The target is an HTH merR-type domain-containing protein.

Target sequence: MSRPSSHPDRPTLIPGPLAAQEAGVAPATIRKWVQLGRLRPAGRAGRAQLFRLEDVFAAERAARGAHRGPRRADG

Starting minibinder, the first parent: SPDFSGETIADLKDMIKHKKKALKKFKQMLKDAQNDPSNSGAVQDMIKLTKEIIKAKKKYIKDLKEEIERLKQ

The predicted pose of the binder on its target:
């Protein structure tokens, strides 16, 4: 497991089950976000994928959007 | 800094409510880990990580509140 660092440039990395608890969603939802490209792993601890906490926050915001894609499709 | 583009005040308030619920759960998890008599290396790692998550969630809630105040101007 990656340990938190006192360095200001080191992101907090968390495994999927904690990401689900943090986001208030089922573990399957975290896996779905990865499959959809809304969340990308940022590391590993053994067999466990790790995620940047800030990336989990961003994935939560993206999942809340009703319609955010059509504007980009025309650009 | 997080991108809150397109979020309404109502949406931001709902996000705060959701994050406060999650924050409460992580604070309980921290309390439980701190009361674990094993004091193992794994328990200590969980305490440290849980503290970092709590700190980040508090900052995120602060950012949400600041965005609400910005939108009210």
């Amino acid at each position: 497991m990656s340990r938190p660092s006192s360095h200001p440039d080191r992101p907090t990395l968390i495994p999927g089950p904690l990401a689900a608890q943090e986001a208030g969603v089922a573990p399957a939802t975290i896996r779905k976000w990865v499959q959809l490209g809304r969340l990308r792993p940022a590391g590993r601890a053994g067999r466990a994928q790790l995620f940047r906490l800030e990336d989990v926050f961003a994935a939560e915001r993206a999942a809340r959007g009703a319609h955010r894609g059509p504007r980009r499709a025309d650009g | 800094s997080p991108d809150f583009s397109g979020e309404t005040i109502a949406d931001l308030k709902d996000m705060i409510k959701h994050k406060k619920k999650a924050l409460k759960k992580f604070k309980q998890m921290l309390k439980d880990a701190q009361n674990d008599p094993s004091n193992s290396g794994a328990v200590q790692d969980m305490i440290k990580l849980t503290k970092e998550i709590i700190k980040a969630k508090k900052k995120y809630i602060k950012d949400l509140k600041e965005e609400i105040e910005r939108l009210k101007q």

All structures and binding effects described here are computed predictions, and none is a laboratory measurement.

What happens when the edit D11Y puts an aromatic ring in place of an acid in the binder's first helix?

Prediction: The mutant is a far poorer predicted binder than the parent. Asp11 makes a salt bridge and a backbone hydrogen bond with target Arg64, whereas Tyr11 lies against target Arg61 and Gly65 and hydrogen-bonds to the Arg61 backbone. The binder shifts, and although its His18 now meets Arg64, its Asp3 and Phe4 let go of Arg61 and its Asp14 loses a salt bridge to Arg64. Accommodating the ring seems to cost more than it brings.

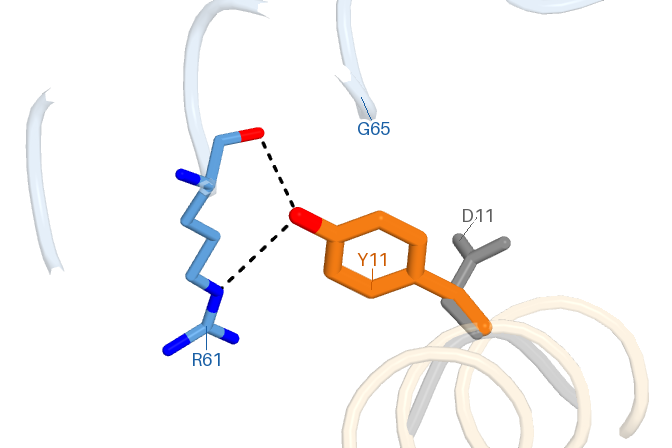
D11Y beside target Arg61 and Gly65, with the old binder overlaid on the new pose; old side chains are gray, new ones orange and target residues blue. In every panel, a dashed line is a polar contact in that particular model; the text goes by what most predictions agree on, which may be fewer bonds.

How does the binder respond to two glycines, D3G in its opening loop and K48G in its second helix?

Prediction: The modelled interaction gets weaker. Gly3 keeps the backbone hydrogen bond to target Arg61, but Gly48 gives up the contact that Lys48 has with target Pro4. That loss or the added flexibility could be responsible, and the two edits cannot be separated here.

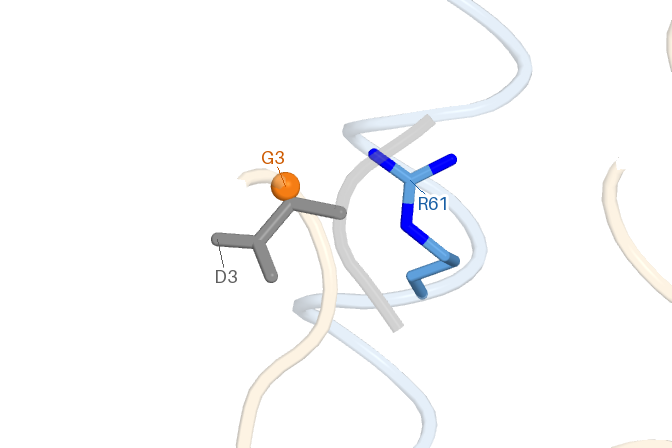
D3G, shown with target Arg61.

What about P2D, near the beginning of the same loop?

Prediction: This mutant comes out far behind. Pro2 only grazes target Arg61, and Asp2 finds no lasting partner, while the neighbouring binder Asp3 loses its backbone hydrogen bond to Arg61. Proline restricts the backbone, so it may help by holding the loop in shape.

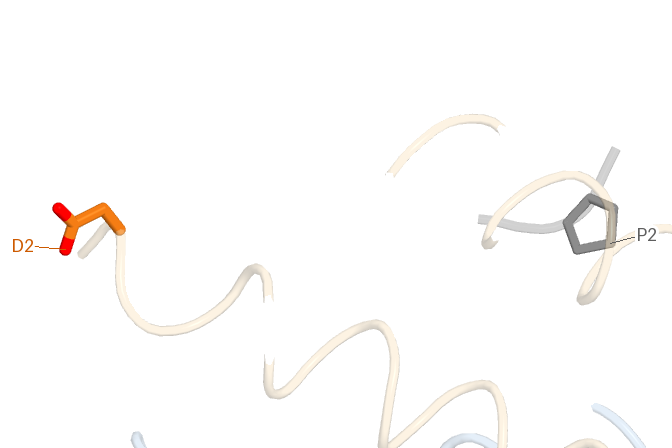
P2D, with the old binder overlaid on the new pose and no target residue near enough to draw.

Does it matter if D3N exchanges the loop's acid for a neutral amide?

Prediction: The edit is predicted to be harmful. Asn3 merely brushes target Arg61, without the backbone hydrogen bond of Asp3, and binder Asp11 loses its salt bridge to target Arg64. Negative charge may help settle the loop near these arginines, although the earlier glycine shows that the hydrogen bond itself needs no charge.

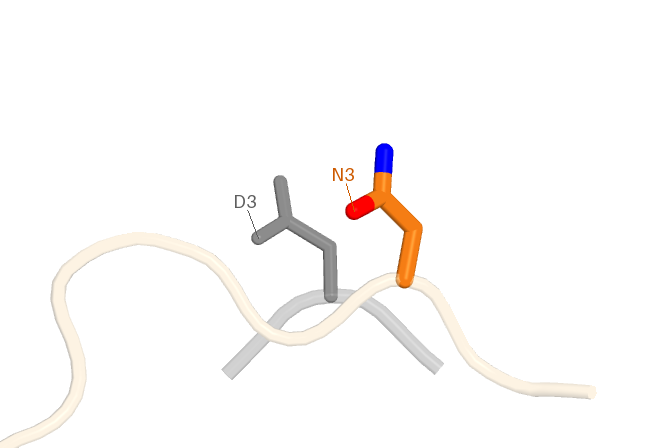
D3N, with no target residue within drawing distance.

Suppose the first helix takes both D11P and K19Q: what follows?

Prediction: The modelled interaction gets much weaker. Pro11 keeps none of the links between Asp11 and target Arg64. Binder Lys19 forms salt bridges with target Glu22 and Glu60 and rests on target Phe57, whereas Gln19 offers only hydrogen bonds to those glutamates. New contacts, from binder Met15 to target Glu60 and binder Lys57 to target Phe57, do not compensate. Both the lost charge pairing and a proline in a helix are plausible causes.

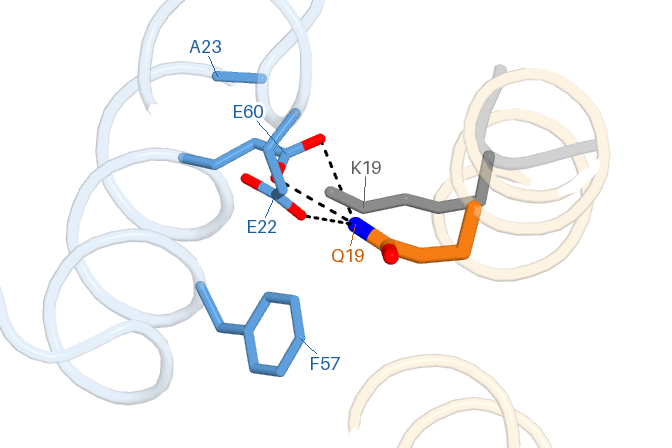
K19Q among target Glu22, Ala23, Phe57 and Glu60.

In the second helix, what does K57W do?

Prediction: It makes a much poorer predicted binder. The parent's Lys57 lies along target Glu22 and forms a salt bridge with it. With Trp57, the binder cannot be placed reliably on the target, so there are no new contacts to interpret. The broad, rigid ring may be too large for this site.

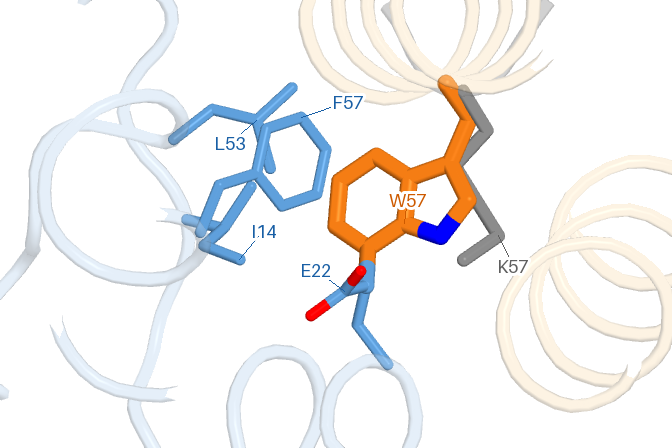
K57W with target Ile14, Glu22, Leu53 and Phe57.

What comes of trading one ring for another with H18Y in the first helix?

Prediction: The mutant falls behind the parent. His18 hydrogen-bonds to the backbone of target Ala23, while Tyr18 loses that bond and has only a glancing contact with target Arg64. The longer tyrosine probably cannot put its polar group where histidine does.

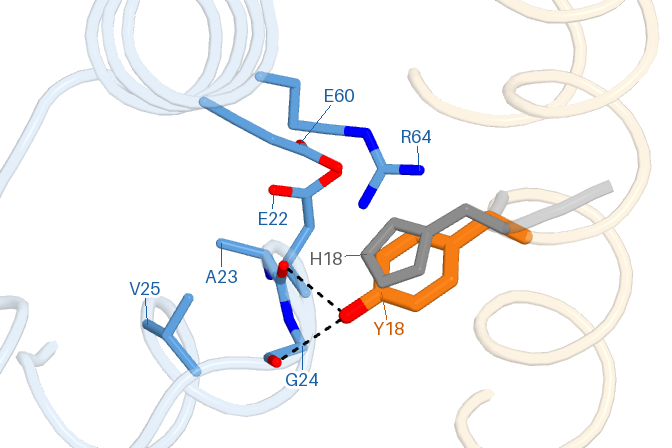
H18Y near target Glu22, Ala23, Gly24, Val25, Glu60 and Arg64.

And if F4W enlarges the ring in the binder's loop?

Prediction: This is predicted to be very harmful. Phe4 sits against target Arg61, but Trp4 hardly reaches it, and binder Met15 loses its contact with target Arg64. Aromatic faces suit the flat end of an arginine, yet tryptophan apparently fits this spot less well.

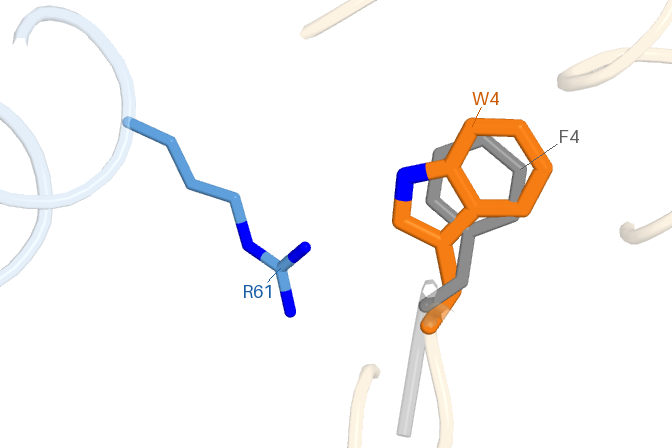
F4W and target Arg61, with the old binder superimposed on the new pose.

How does a mutant fare with E7F in the loop and E52S in the second helix?

Prediction: It is a better predicted binder and becomes the parent. Glu7 only skims target Arg61 and Arg64, whereas Phe7 packs against both. Ser52 turns the faint contact of Glu52 with target Thr12 into a hydrogen bond. The gain comes even though binder Asp11 loses its salt bridge to Arg64. A ring against the arginines and a short hydroxyl beside the threonine both make chemical sense, but neither edit can take the credit alone.

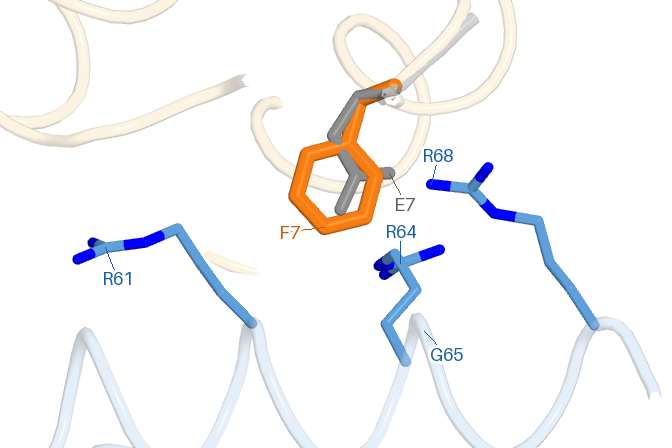
E7F alongside target Arg61, Arg64, Gly65 and Arg68.

On this new parent, what is the effect of P2W in the loop?

Prediction: The modelled interaction weakens. Trp2 lies against target Glu54, Phe57 and Arg61, where Pro2 scarcely meets Arg61, so the contacts do not explain the result. With both aspartate and tryptophan behind proline, a role for proline in shaping the loop remains a reasonable inference.

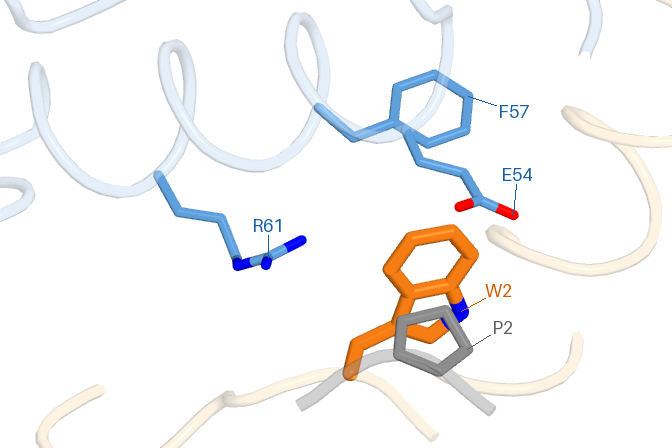
P2W with target Glu54, Phe57 and Arg61.

What if G6W in the loop is paired with Y60E in the second helix?

Prediction: The pair comes out far behind, with no dependable arrangement of the complex. In the parent, Gly6 has no stable target contact, while Tyr60 rests on target Phe57 and hydrogen-bonds to target Arg61. Crowding the loop, removing the tyrosine or both could account for this.

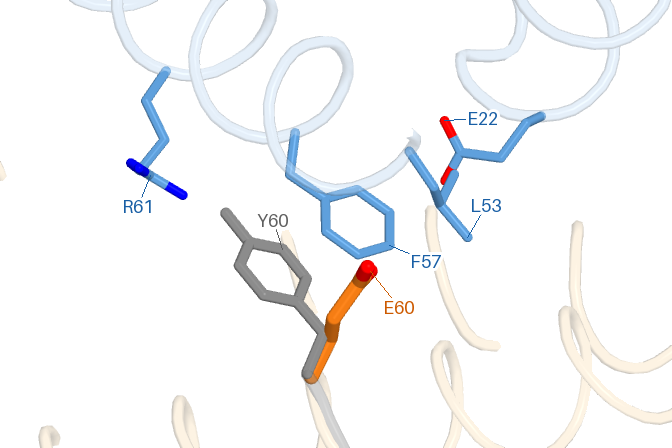
Y60E, overlaid on the parent's pose, with target Glu22, Leu53, Phe57 and Arg61.

Where does one edit in each helix, K19L with L49Q, leave the binder?

Prediction: It is a far poorer predicted binder, and its position on the target is uncertain. Leu19 cannot make the salt bridges of Lys19 to target Glu22 and Glu60. Gln49 puts a polar group where Leu49 lightly contacts target Thr12, Leu13, Ile14 and Leu18, a largely nonpolar patch. Both mutants lacking Lys19 fare badly, which suggests its charge matters, though each carries another edit.

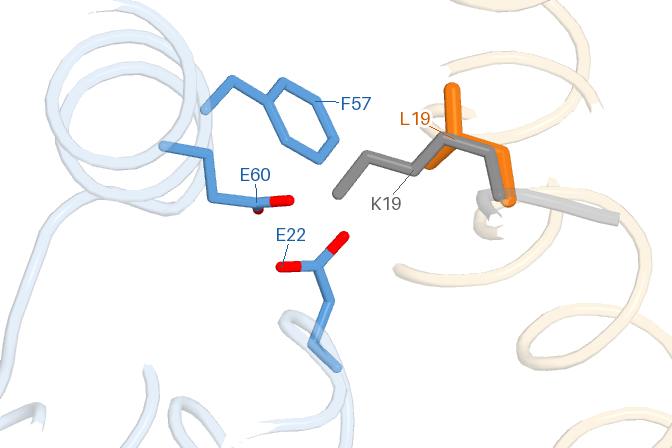
K19L, overlaid on the parent's pose, with target Glu22, Phe57 and Glu60.

What difference does one hydroxyl group make, added to the loop by F7Y?

Prediction: The edit is predicted to be harmful. Tyr7 keeps the packing of Phe7 against target Arg61 and Arg64 and adds a hydrogen bond to the Arg61 backbone, so the contacts give no obvious reason. Perhaps taking the hydroxyl out of water costs more than the bond repays.

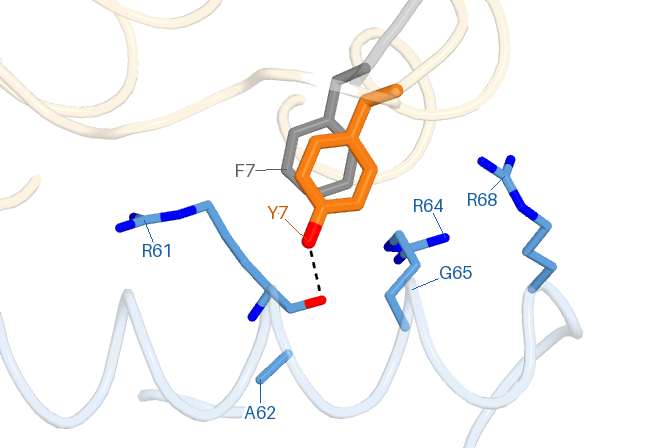
F7Y near target Arg61, Ala62, Arg64, Gly65 and Arg68.

How does Y60E behave on its own?

Prediction: The modelled interaction is much weaker, and again no trustworthy pose emerges. This edit is therefore damaging even without G6W. Glutamate might in principle pair with target Arg61, but it cannot replace the tyrosine ring against target Phe57, which is probably an important anchor.

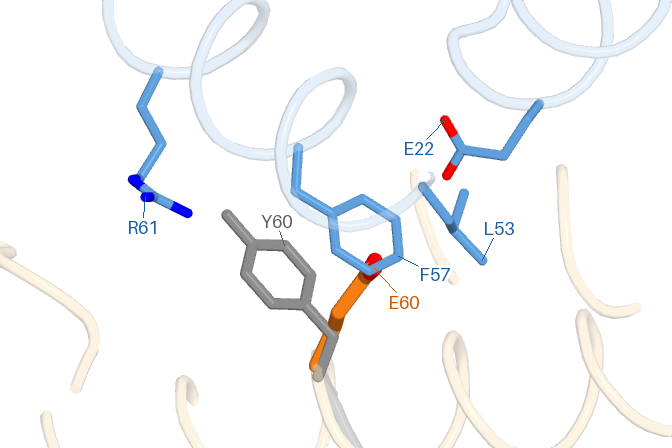
Y60E alone, placed on the parent's pose beside target Glu22, Leu53, Phe57 and Arg61.

What happens when A56G removes a methyl group from the second helix?

Prediction: The mutant comes out ahead, and Gly56 is carried forward. Alanine and glycine both make only slight contact with target Leu53 and Phe57, leaving the gain unexplained by contacts. Glycine usually destabilizes a helix, but here the extra room may let its neighbours settle better.

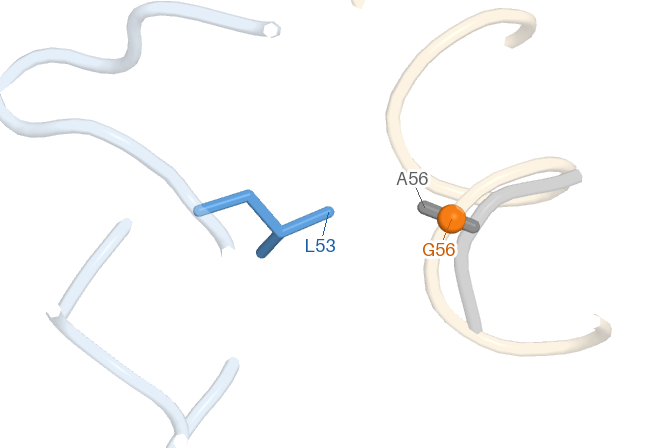
A56G next to target Leu53.

With Gly56 in place, what does K57I do next door?

Prediction: The modelled interaction gets stronger, making this mutant the parent. Ile57 still lies against target Glu22, though it lacks the lysine's salt bridge to that residue and its contact with target Phe57. Binder Lys19 gains a hydrogen bond to the Glu22 backbone, and binder Ala22 now packs against that glutamate. Meanwhile, target Arg68 loses a hydrogen bond with the backbone of binder Gly6 and a salt bridge with binder Asp11. A compact nonpolar side chain may let the helices close around Glu22 in a way that tryptophan, tried on an earlier parent, does not.

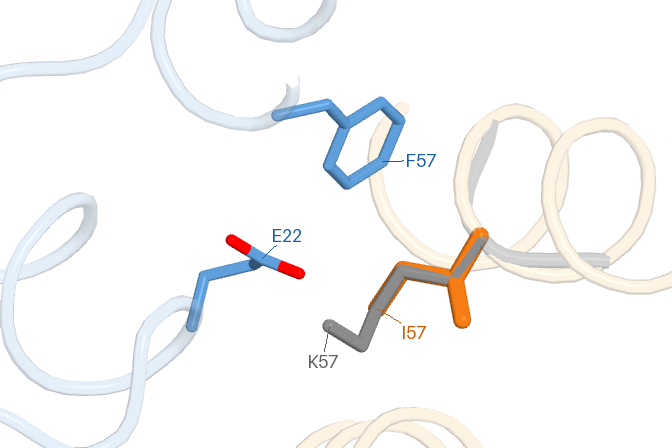
K57I with target Glu22 and Phe57.

Back in the loop, how does F4L compare with the parent?

Prediction: The edit is predicted to be harmless but brings no clear gain, so the parent keeps Phe4. Leu4 touches target Arg61 more lightly than Phe4 does. Close packing here thus seems dispensable in this parent, and the earlier trouble with tryptophan may owe more to bulk than to a lost contact.

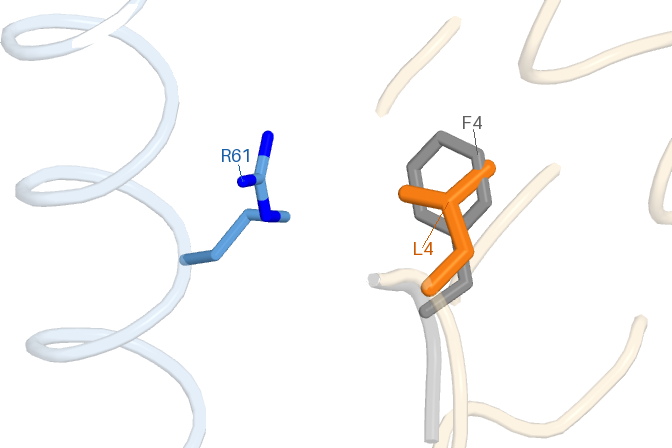
F4L beside target Arg61.

The best design overall carries E7F, E52S, A56G and K57I. It is a far better predicted binder than the starting design, and its interface is modelled with confidence.

Final sequence: SPDFSGFTIADLKDMIKHKKKALKKFKQMLKDAQNDPSNSGAVQDMIKLTKSIIKGIKKYIKDLKEEIERLKQ

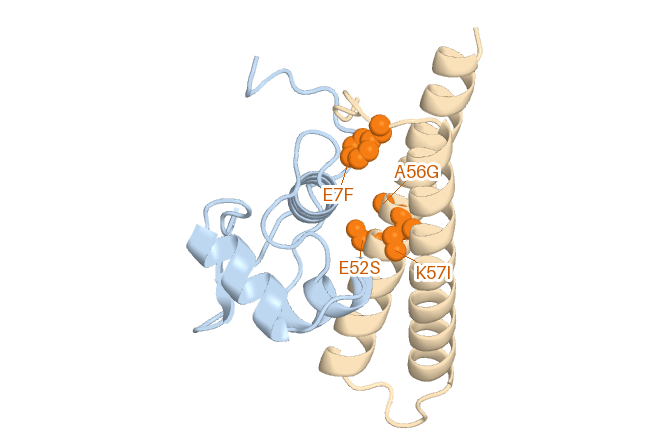
The whole final complex, with the target pale blue, the binder pale orange and the side chains that differ from the start as orange spheres.

What, then, does this target want from a binder? Around target Arg61 and Arg64, the predictions favor nonpolar packing with polar support. Binder Phe7 and Met15 lie against both arginines, Asp14 pairs with Arg64, and the Asp3 backbone bonds to Arg61. The binder's loop does best with Pro2 and Asp3, phenylalanine or leucine at position 4, and phenylalanine over tyrosine at position 7.

Around target Glu22, Phe57 and Glu60, they favor a binder with a positive Lys19, an aromatic Tyr60, a tiny Gly56 and a compact, nonpolar Ile57, with Ala22 and Phe26 also resting on Glu22. Binder Met29, Leu49 and Ile53 cover target Leu18 and Ile14, and binder Ser52 hydrogen-bonds to target Thr12, although no single edit tests that patch.

The predictions argue against tryptophan at binder positions 2, 4 and 57, tyrosine at 11 and 18, an acid at 2 or 60, and probably any loss of charge at 19. They do not reward added contacts for their own sake, and appear to favor side chains that fit without displacing their neighbours.